User: My target is a DUF2147 domain-containing protein from Acidithiobacillus: MCYRLALAILVVLGAALRSQPVWARDESICGVWATSHGEAYIRIYRVDGLFDGISLPSAEASVAAARAHHQPVILSGFAASPDHPGLYRYGRIFDPRNGQHFQGRLTLESEDRLKVYGYLGFSWLGGSTHWRRVATRSCSLSADAATAGKEHVP

The starting binder is a nanobody: QVQLVESGGGSVQAGGSLRLSCAASGNTSSVKAMGWFRQAPGKEREGVAALRPSTGRTYYADSVKGRFTVSLDNAKNTVYLQMNSLKPEDTALYYCAAIDLDPETDDPMIPFSVYWGQGTQVTVSA

Predicted structure:
Amino acid sequence: MCYRLALAILVVLGAALRSQPVWARDESICGVWATSHGEAYIRIYRVDGLFDGISLPSAEASVAAARAHHQPVILSGFAASPDHPGLYRYGRIFDPRNGQHFQGRLTLESEDRLKVYGYLGFSWLGGSTHWRRVATRSCSLSADAATAGKEHVP
Amino acid sequence: QVQLVESGGGSVQAGGSLRLSCAASGNTSSVKAMGWFRQAPGKEREGVAALRPSTGRTYYADSVKGRFTVSLDNAKNTVYLQMNSLKPEDTALYYCAAIDLDPETDDPMIPFSVYWGQGTQVTVSA
Repeated sequence: MCYRLALAILVVLGAALRSQPVWARDESICGVWATSHGEAYIRIYRVDGLFDGISLPSAEASVAAARAHHQPVILSGFAASPDHPGLYRYGRIFDPRNGQHFQGRLTLESEDRLKVYGYLGFSWLGGSTHWRRVATRSCSLSADAATAGKEHVP
Repeated sequence: QVQLVESGGGSVQAGGSLRLSCAASGNTSSVKAMGWFRQAPGKEREGVAALRPSTGRTYYADSVKGRFTVSLDNAKNTVYLQMNSLKPEDTALYYCAAIDLDPETDDPMIPFSVYWGQGTQVTVSA
């Protein structure tokens, strides 16, 4: 066997297996996430090629119900990073307690663990917390009832 | 709750100086960073300077480094921004912020809590 072909195959197979974790191929941040103490639920979904997240009144509530109850959009405008699977950047995080927005970065650390990093002005001036997936992996809101004219809520 | 009141804004010619003050009141025991931010019309809010009260360490945006100095008077719970060699590009609404980077006592949807002042206008004419 040609040593170049054998070496190339082993390098490619090894690199592909190690450089792309199994969870990154079939997963996204979409779904229902519980905050670190389980006191709030965020539904992450895709809109216009980006990812938004709305607070839910309960883990089982639809986005339509959340909008009817004036629940805040917590995450907005997150973009997947094709060269860094599981990393979502350039989004904003909204704090409903004081009405403020932060720059954000999301990292899918495992299929059920999301690192949420918010920062203010300086990329080092921030903090992280972890959310746990509790339901669905769907990026679509079609199962949440009719949604004609729906957009993310600011 | 923390309340912040900025003062010291105004108009000055390029090359001039201004000193902004931010008086903090309320429960400041959990504040881990304090800083100054600015927003010009039609632009995003950006960080200008920050400090960590526990160590006194300071941080600056590249655009203001060497011209601006942030400091803290613990006795007065007041953060200052000394702005020297002002340029027209420094024209903005300046905000003080108090930042809690350790949100353990809350169940945060977000990784930290921030308190903002009302803002004070700085205008630098050419």

How does it sit?

Model: Mostly through CDR3, numbering each chain sequentially rather than by an antibody scheme. Its Ile110, Phe112 and Val114 gather around the target's Phe102, while Met109 reaches the target's Ile74. Framework Phe37 and Trp116 rest on target Leu120, and CDR2's Tyr59 on target Trp124. All structures and binding effects here are computed, not measured. Each design is compared with the template, the best so far.

User: Is the design with aspartate 107 to glycine and isoleucine 110 to leucine a poorer binder than the start?

Model: No, it is predicted to bind better, and becomes the template. In CDR3, Leu110 keeps the target's Ile93 and Phe102, trades Asp95 for Gly118, and adds a backbone hydrogen bond to Arg97. Position 107 only grazes the target before and after. Leucine may fit this hydrophobic patch better, or glycine may relax the loop.

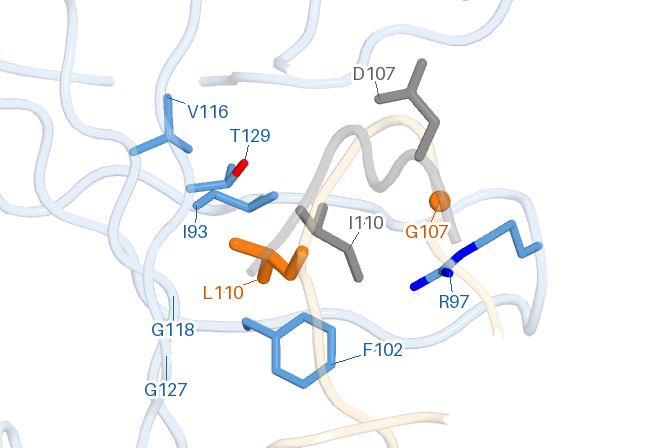
Isoleucine 110 to leucine and aspartate 107 to glycine near target Ile93, Arg97 and Phe102, with old side chains gray, new ones orange and target residues blue. Only one of the repeated predictions is pictured each time, with dashes for its possible hydrogen bonds; the text follows the consensus of the predictions, so the two can differ.

User: What is the expected effect of isoleucine 99 to valine, proline 111 to asparagine and phenylalanine 112 to arginine?

Model: Binding is expected to diminish sharply, with no reliable pose. In the template these CDR3 residues lie against the target's Leu125, Ser128 and Phe102, respectively. Phe112 also covers target Gly118, Gly126 and Gly127, so putting a charge on that nonpolar surface is a plausible culprit.

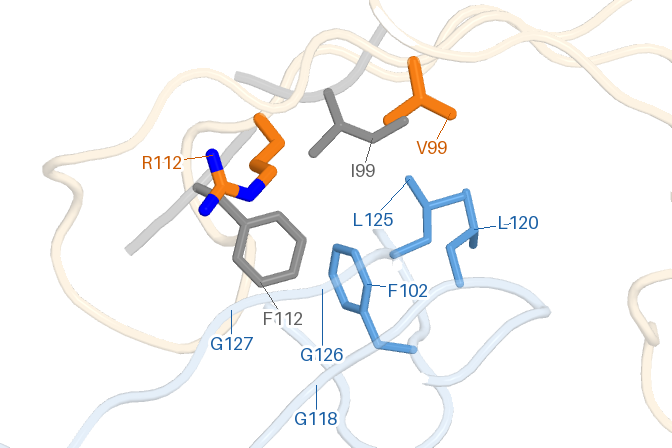
Phenylalanine 112 to arginine and isoleucine 99 to valine, with target Phe102, Leu120 and Leu125.

User: Threonine 105 to asparagine with aspartate 106 to asparagine: good idea or bad?

Model: Neither; predicted binding holds steady, so the template stays. Asn105 hydrogen-bonds to the target's Arg97, which threonine only brushed, while position 106 loses its packing and hydrogen bond with target His37. The two changes may offset each other.

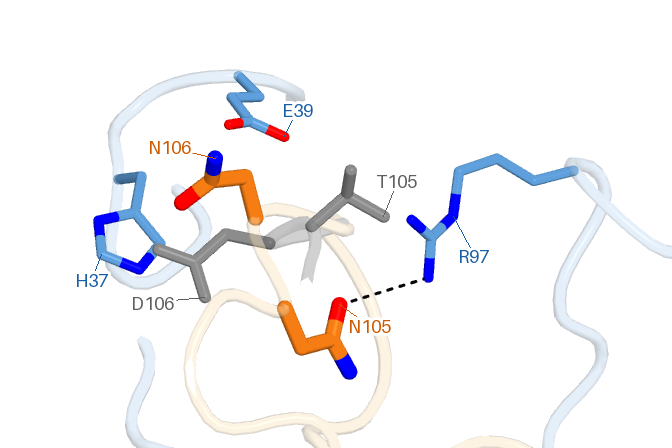
The asparagine substitutions at 105 and 106, with target His37, Glu39 and Arg97.

User: What do leucine 110 to methionine and proline 111 to arginine do to affinity?

Model: They lower it, by prediction. Met110 keeps the target's Ile93 but loses Phe102, Gly118 and the backbone bond to Arg97. Arg111 merely skims target Ser128, where proline packed. Framework Glu44 also loses its salt bridge to target Arg92, suggesting the disturbance spreads beyond the loop.

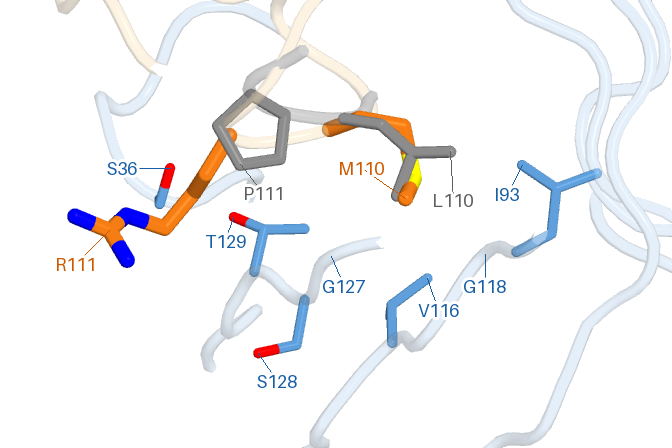
Leucine 110 to methionine and proline 111 to arginine, with target Ile93, Gly118 and Ser128.

User: Is tyrosine 59 to asparagine with phenylalanine 112 to tryptophan an improvement or a regression?

Model: A predicted regression. Asn59 still meets the target's Trp124 and adds Phe122. Trp112 keeps phenylalanine's partners and hydrogen-bonds to the backbone of target Gly127. These gains don't explain the decline; losing the ring at 59 or crowding at 112 might.

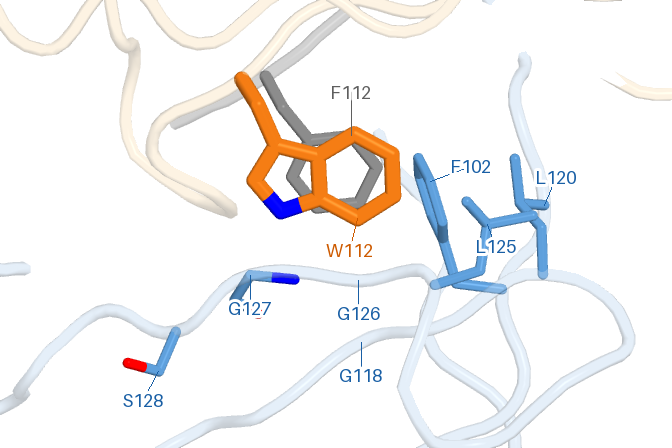
Phenylalanine 112 to tryptophan, with target Phe102, Gly118, Gly126 and Gly127.

User: How would binding shift with methionine 109 to tyrosine and phenylalanine 112 to tyrosine?

Model: It is predicted to weaken. Tyr109 keeps the target's Ile74 and swaps Asp95 for Thr35, Ala40, Ile42 and Pro96. Tyr112 adds hydrogen bonds to the backbone of target Gly118 and Tyr119, but the binder's Arg52 leaves target Trp124. Perhaps the extra bulk and buried hydroxyls cost more than the new contacts repay.

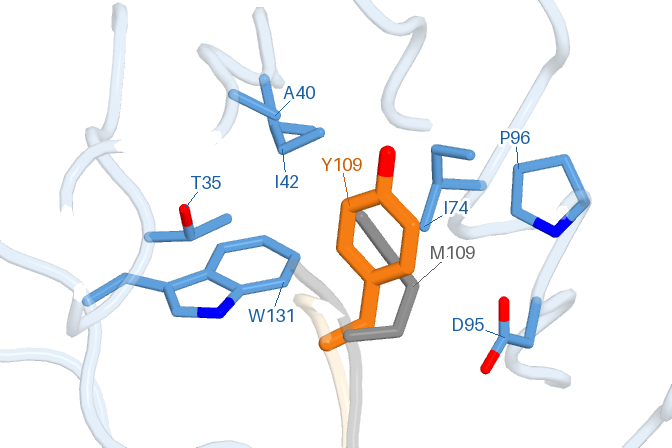
Methionine 109 to tyrosine, with target Thr35, Ile42, Ile74 and Pro96.

User: Do alanine 33 to isoleucine, threonine 105 to tryptophan and valine 114 to tyrosine make a poorer binder?

Model: Yes, a poorer one is predicted, and its pose is uncertain. The template's Ala33 and Thr105 hardly reach the target, but Val114 nestles against target Phe102 and Leu120, its backbone bonded to Gln100. Tyrosine may not fit there, though all three substitutions add bulk.

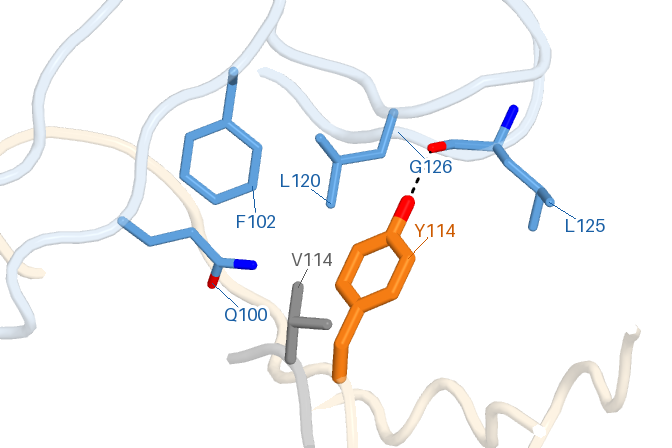
Valine 114 to tyrosine, with target Gln100, Phe102 and Leu120.

User: What should I expect from tyrosine 59 to leucine, glycine 107 to leucine, leucine 110 to phenylalanine and phenylalanine 112 to histidine?

Model: Much weaker predicted binding, without a dependable pose. Both binder residues flanking the target's Phe102 change, 110 growing and 112 turning more polar. The binder also gives up a flexible glycine and the ring against target Trp124. Any of these could contribute.

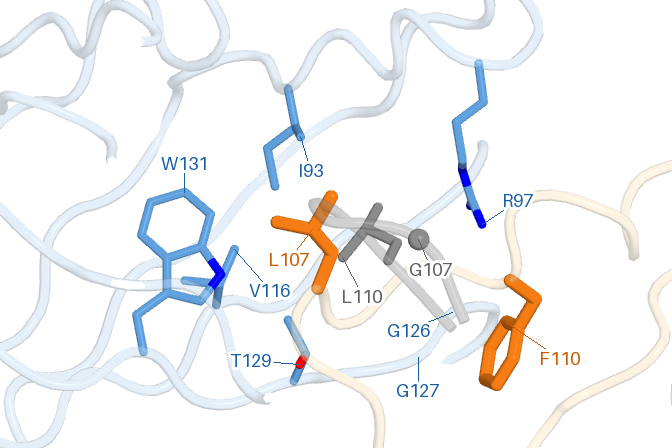
Leucine 110 to phenylalanine and glycine 107 to leucine, overlaid on the template's pose near target Ile93, Arg97 and Val116.

User: Good idea or bad: tyrosine 59 to arginine plus aspartate 106 to glutamate?

Model: Neither, as modelled affinity is about level, and the template stands. Arg59 lies against the target's Trp124 and Phe122, as arginine's flat, charged end often does with aromatic rings. Glu106 trades target His37 for a backbone bond to Arg97. Again, that histidine contact looks replaceable.

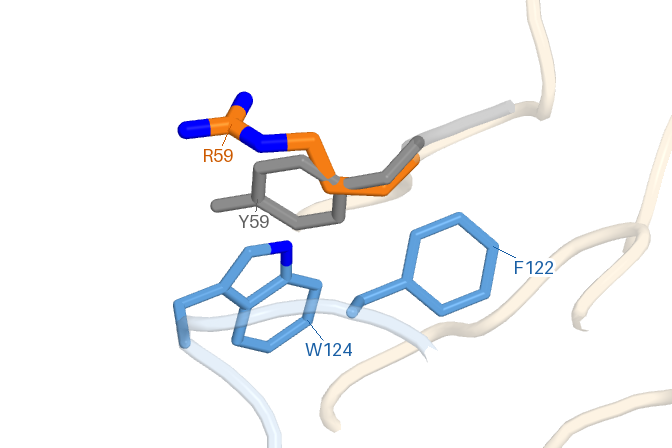
Tyrosine 59 to arginine, with target Phe122 and Trp124.

User: What do alanine 33 to valine and aspartate 106 to proline do to affinity?

Model: They raise predicted affinity, and both enter the template. In CDR1, Val33 packs against the target's Leu125, which alanine scarcely reached. Pro106 gives up target His37 and finds no lasting partner. Valine may fill a small hydrophobic gap, while proline may stiffen CDR3 in a useful shape.

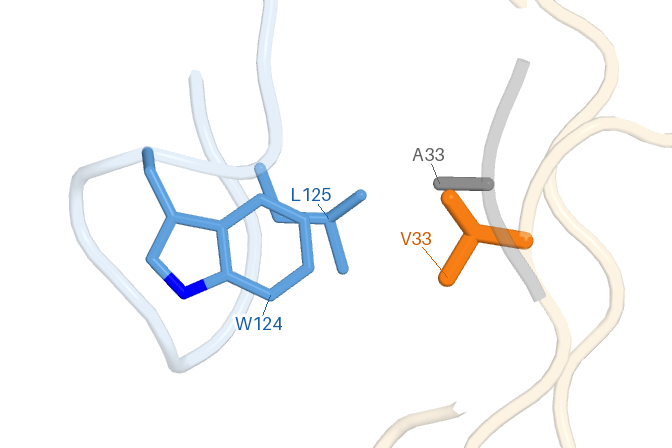
Alanine 33 to valine, with target Trp124 and Leu125.

User: Improvement or regression: tyrosine 59 to leucine, isoleucine 99 to valine, leucine 110 to aspartate and phenylalanine 112 to tryptophan?

Model: A large predicted regression, with no trustworthy pose. The old residues at 59, 99 and 112 touch the target's Trp124, Leu125 and Phe102, respectively. Aspartate is a natural suspect, since Leu110 sits against target Ile93 and Phe102, where a charge would lose water without compensation, but it isn't tested alone.

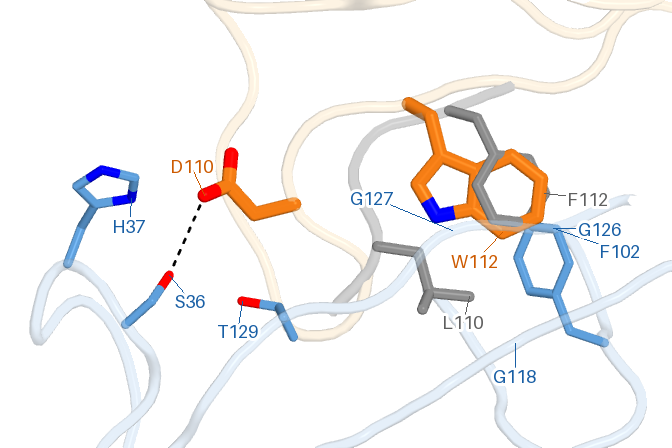
Phenylalanine 112 to tryptophan and leucine 110 to aspartate, with target Phe102, Gly118 and Gly127.

User: How would binding shift with leucine 101 to tyrosine, proline 108 to threonine and phenylalanine 112 to leucine?

Model: It is predicted to strengthen, making this the template. Tyr101 just reaches the target's Gly126, where leucine had no stable contact, and Thr108 loosens proline's packing on target Glu39 and Arg97. Leu112 keeps target Phe102 and Gly126 but releases Gly118 and Gly127. Meanwhile, Met109 gains packing and a backbone bond with target Asp95, and Leu110 reaches target Val116. The loop may be settling better around a smaller residue.

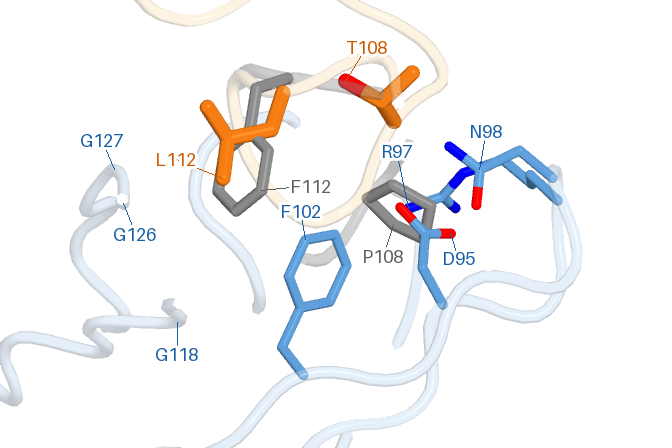
Phenylalanine 112 to leucine and proline 108 to threonine, with target Asp95, Arg97, Phe102 and Gly126.

User: Is the design with leucine 110 to aspartate and leucine 112 to valine a poorer binder?

Model: Yes, far poorer in the prediction, and the pose shifts. Asp110 abandons the target's Ile93, Phe102, Val116 and Gly118 for a salt bridge with Arg97. Val112 leaves target Phe102 and Gly126, only grazing Asn98. The salt bridge apparently cannot replace that hydrophobic core.

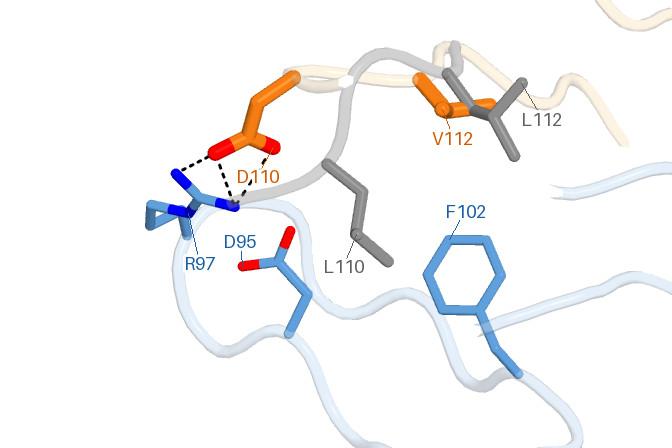
Leucine 110 to aspartate and leucine 112 to valine, with the old binder overlaid on the new pose near target Asp95, Arg97 and Phe102.

User: What is the expected effect of arginine 52 to isoleucine, arginine 57 to lysine, aspartate 100 to isoleucine and proline 111 to glycine?

Model: They are expected to enhance binding, and all are carried forward. None of the new residues holds a lasting contact: CDR2's position 52 loses the target's Trp124, and 111 loses Gly127 and Ser128. Leu110 takes over those last two, leaving target Ile93 and Val116. Glycine may permit that repacking, but the contacts don't clearly explain the gain.

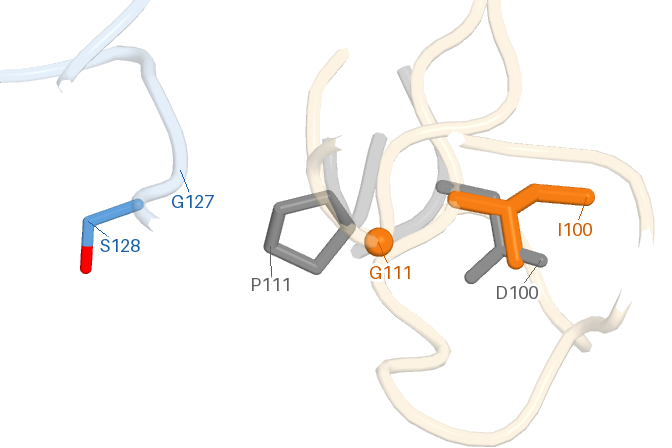
Proline 111 to glycine and aspartate 100 to isoleucine, with target Gly127 and Ser128.

User: Tyrosine 101 to tryptophan, glycine 107 to arginine, leucine 110 to tyrosine and leucine 112 to isoleucine: good idea or bad?

Model: Bad for predicted binding, which drops steeply. Trp101 stays on the target's Leu125 but lacks tyrosine's hydrogen bond to the Gly126 backbone. Arg107 gains a backbone bond to target Asn98, and Ile112 keeps leucine's partners. Tyr110 trades target Gly118 and Ser128 for Ile93, Val116 and Thr129, while Met109 loses target Ile74. Added bulk may displace the loop.

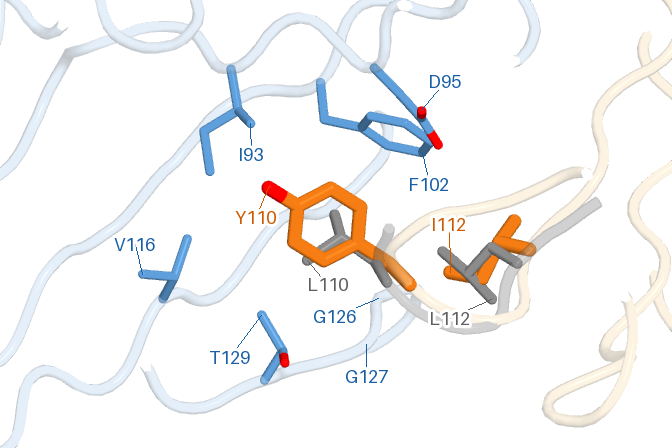
Leucine 110 to tyrosine and leucine 112 to isoleucine, with target Ile93, Phe102 and Val116.

User: What does tyrosine 101 to phenylalanine do to affinity?

Model: Nothing meaningful is predicted, so tyrosine stays. The ring still rests on the target's Leu125, and only the hydrogen bond to the Gly126 backbone disappears. This lone substitution suggests that the bond adds little, and that losing it hardly explains the previous design's decline.

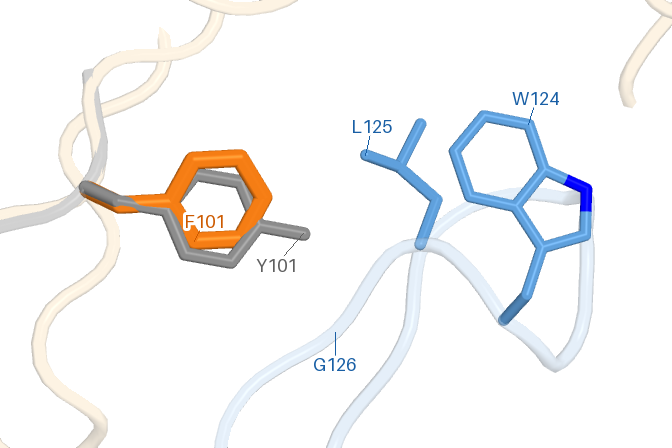
Tyrosine 101 to phenylalanine, with target Trp124, Leu125 and Gly126.

User: Is threonine 105 to aspartate an improvement or a regression?

Model: A predicted improvement, and it joins the template. Neither residue holds a steady target contact, but Leu112 gains a backbone hydrogen bond to the target's Asn98. The effect seems indirect, perhaps through loop shape or longer-range attraction to target Arg97.

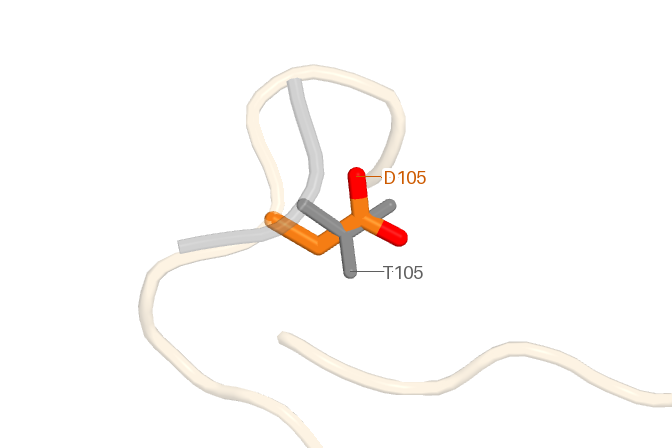
Threonine 105 to aspartate, with no target residue close enough to draw.

User: Which design is best overall?

Model: That one, predicted to bind far better than the start, with a confidently modelled interface: QVQLVESGGGSVQAGGSLRLSCAASGNTSSVKVMGWFRQAPGKEREGVAALIPSTGKTYYADSVKGRFTVSLDNAKNTVYLQMNSLKPEDTALYYCAAIIYDPEDPGTMLGLSVYWGQGTQVTVSA

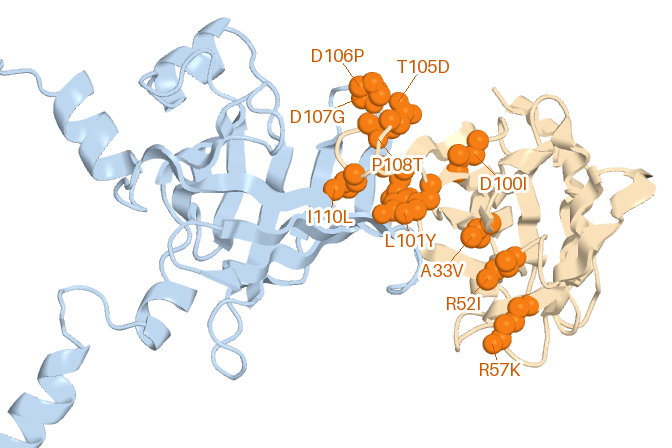
The final complex, target pale blue and binder pale orange, with side chains that differ from the start as orange spheres.

User: So what does this target want from a binder?

Model: The predictions favor medium-sized hydrophobic side chains around the target's Phe102 and the glycines beside it: leucine at binder positions 110 and 112, and valine at 114. Met109 extends this grip to target Ile74. The target's Leu120 to Leu125 loop takes nonpolar packing from the binder's Val33, Phe37, Ala50, Tyr59, Ile99 and Trp116, although arginine appears tolerable at 59.

Around that core, CDR3's backbone hydrogen-bonds to target Asp95, Arg97, Asn98 and Gln100, and framework Glu44 pairs with target Arg92. The favored loop carries Asp105, Pro106, Gly107, Thr108 and Gly111, which may matter mainly for shape.

The predictions argue against charge at 110 or 112, and against larger aromatic residues at 109, 110, 112 or 114. Those substitutions all came with others, so individual blame is uncertain. Extra contacts alone are no guide, as several designs gain hydrogen bonds yet lose predicted affinity.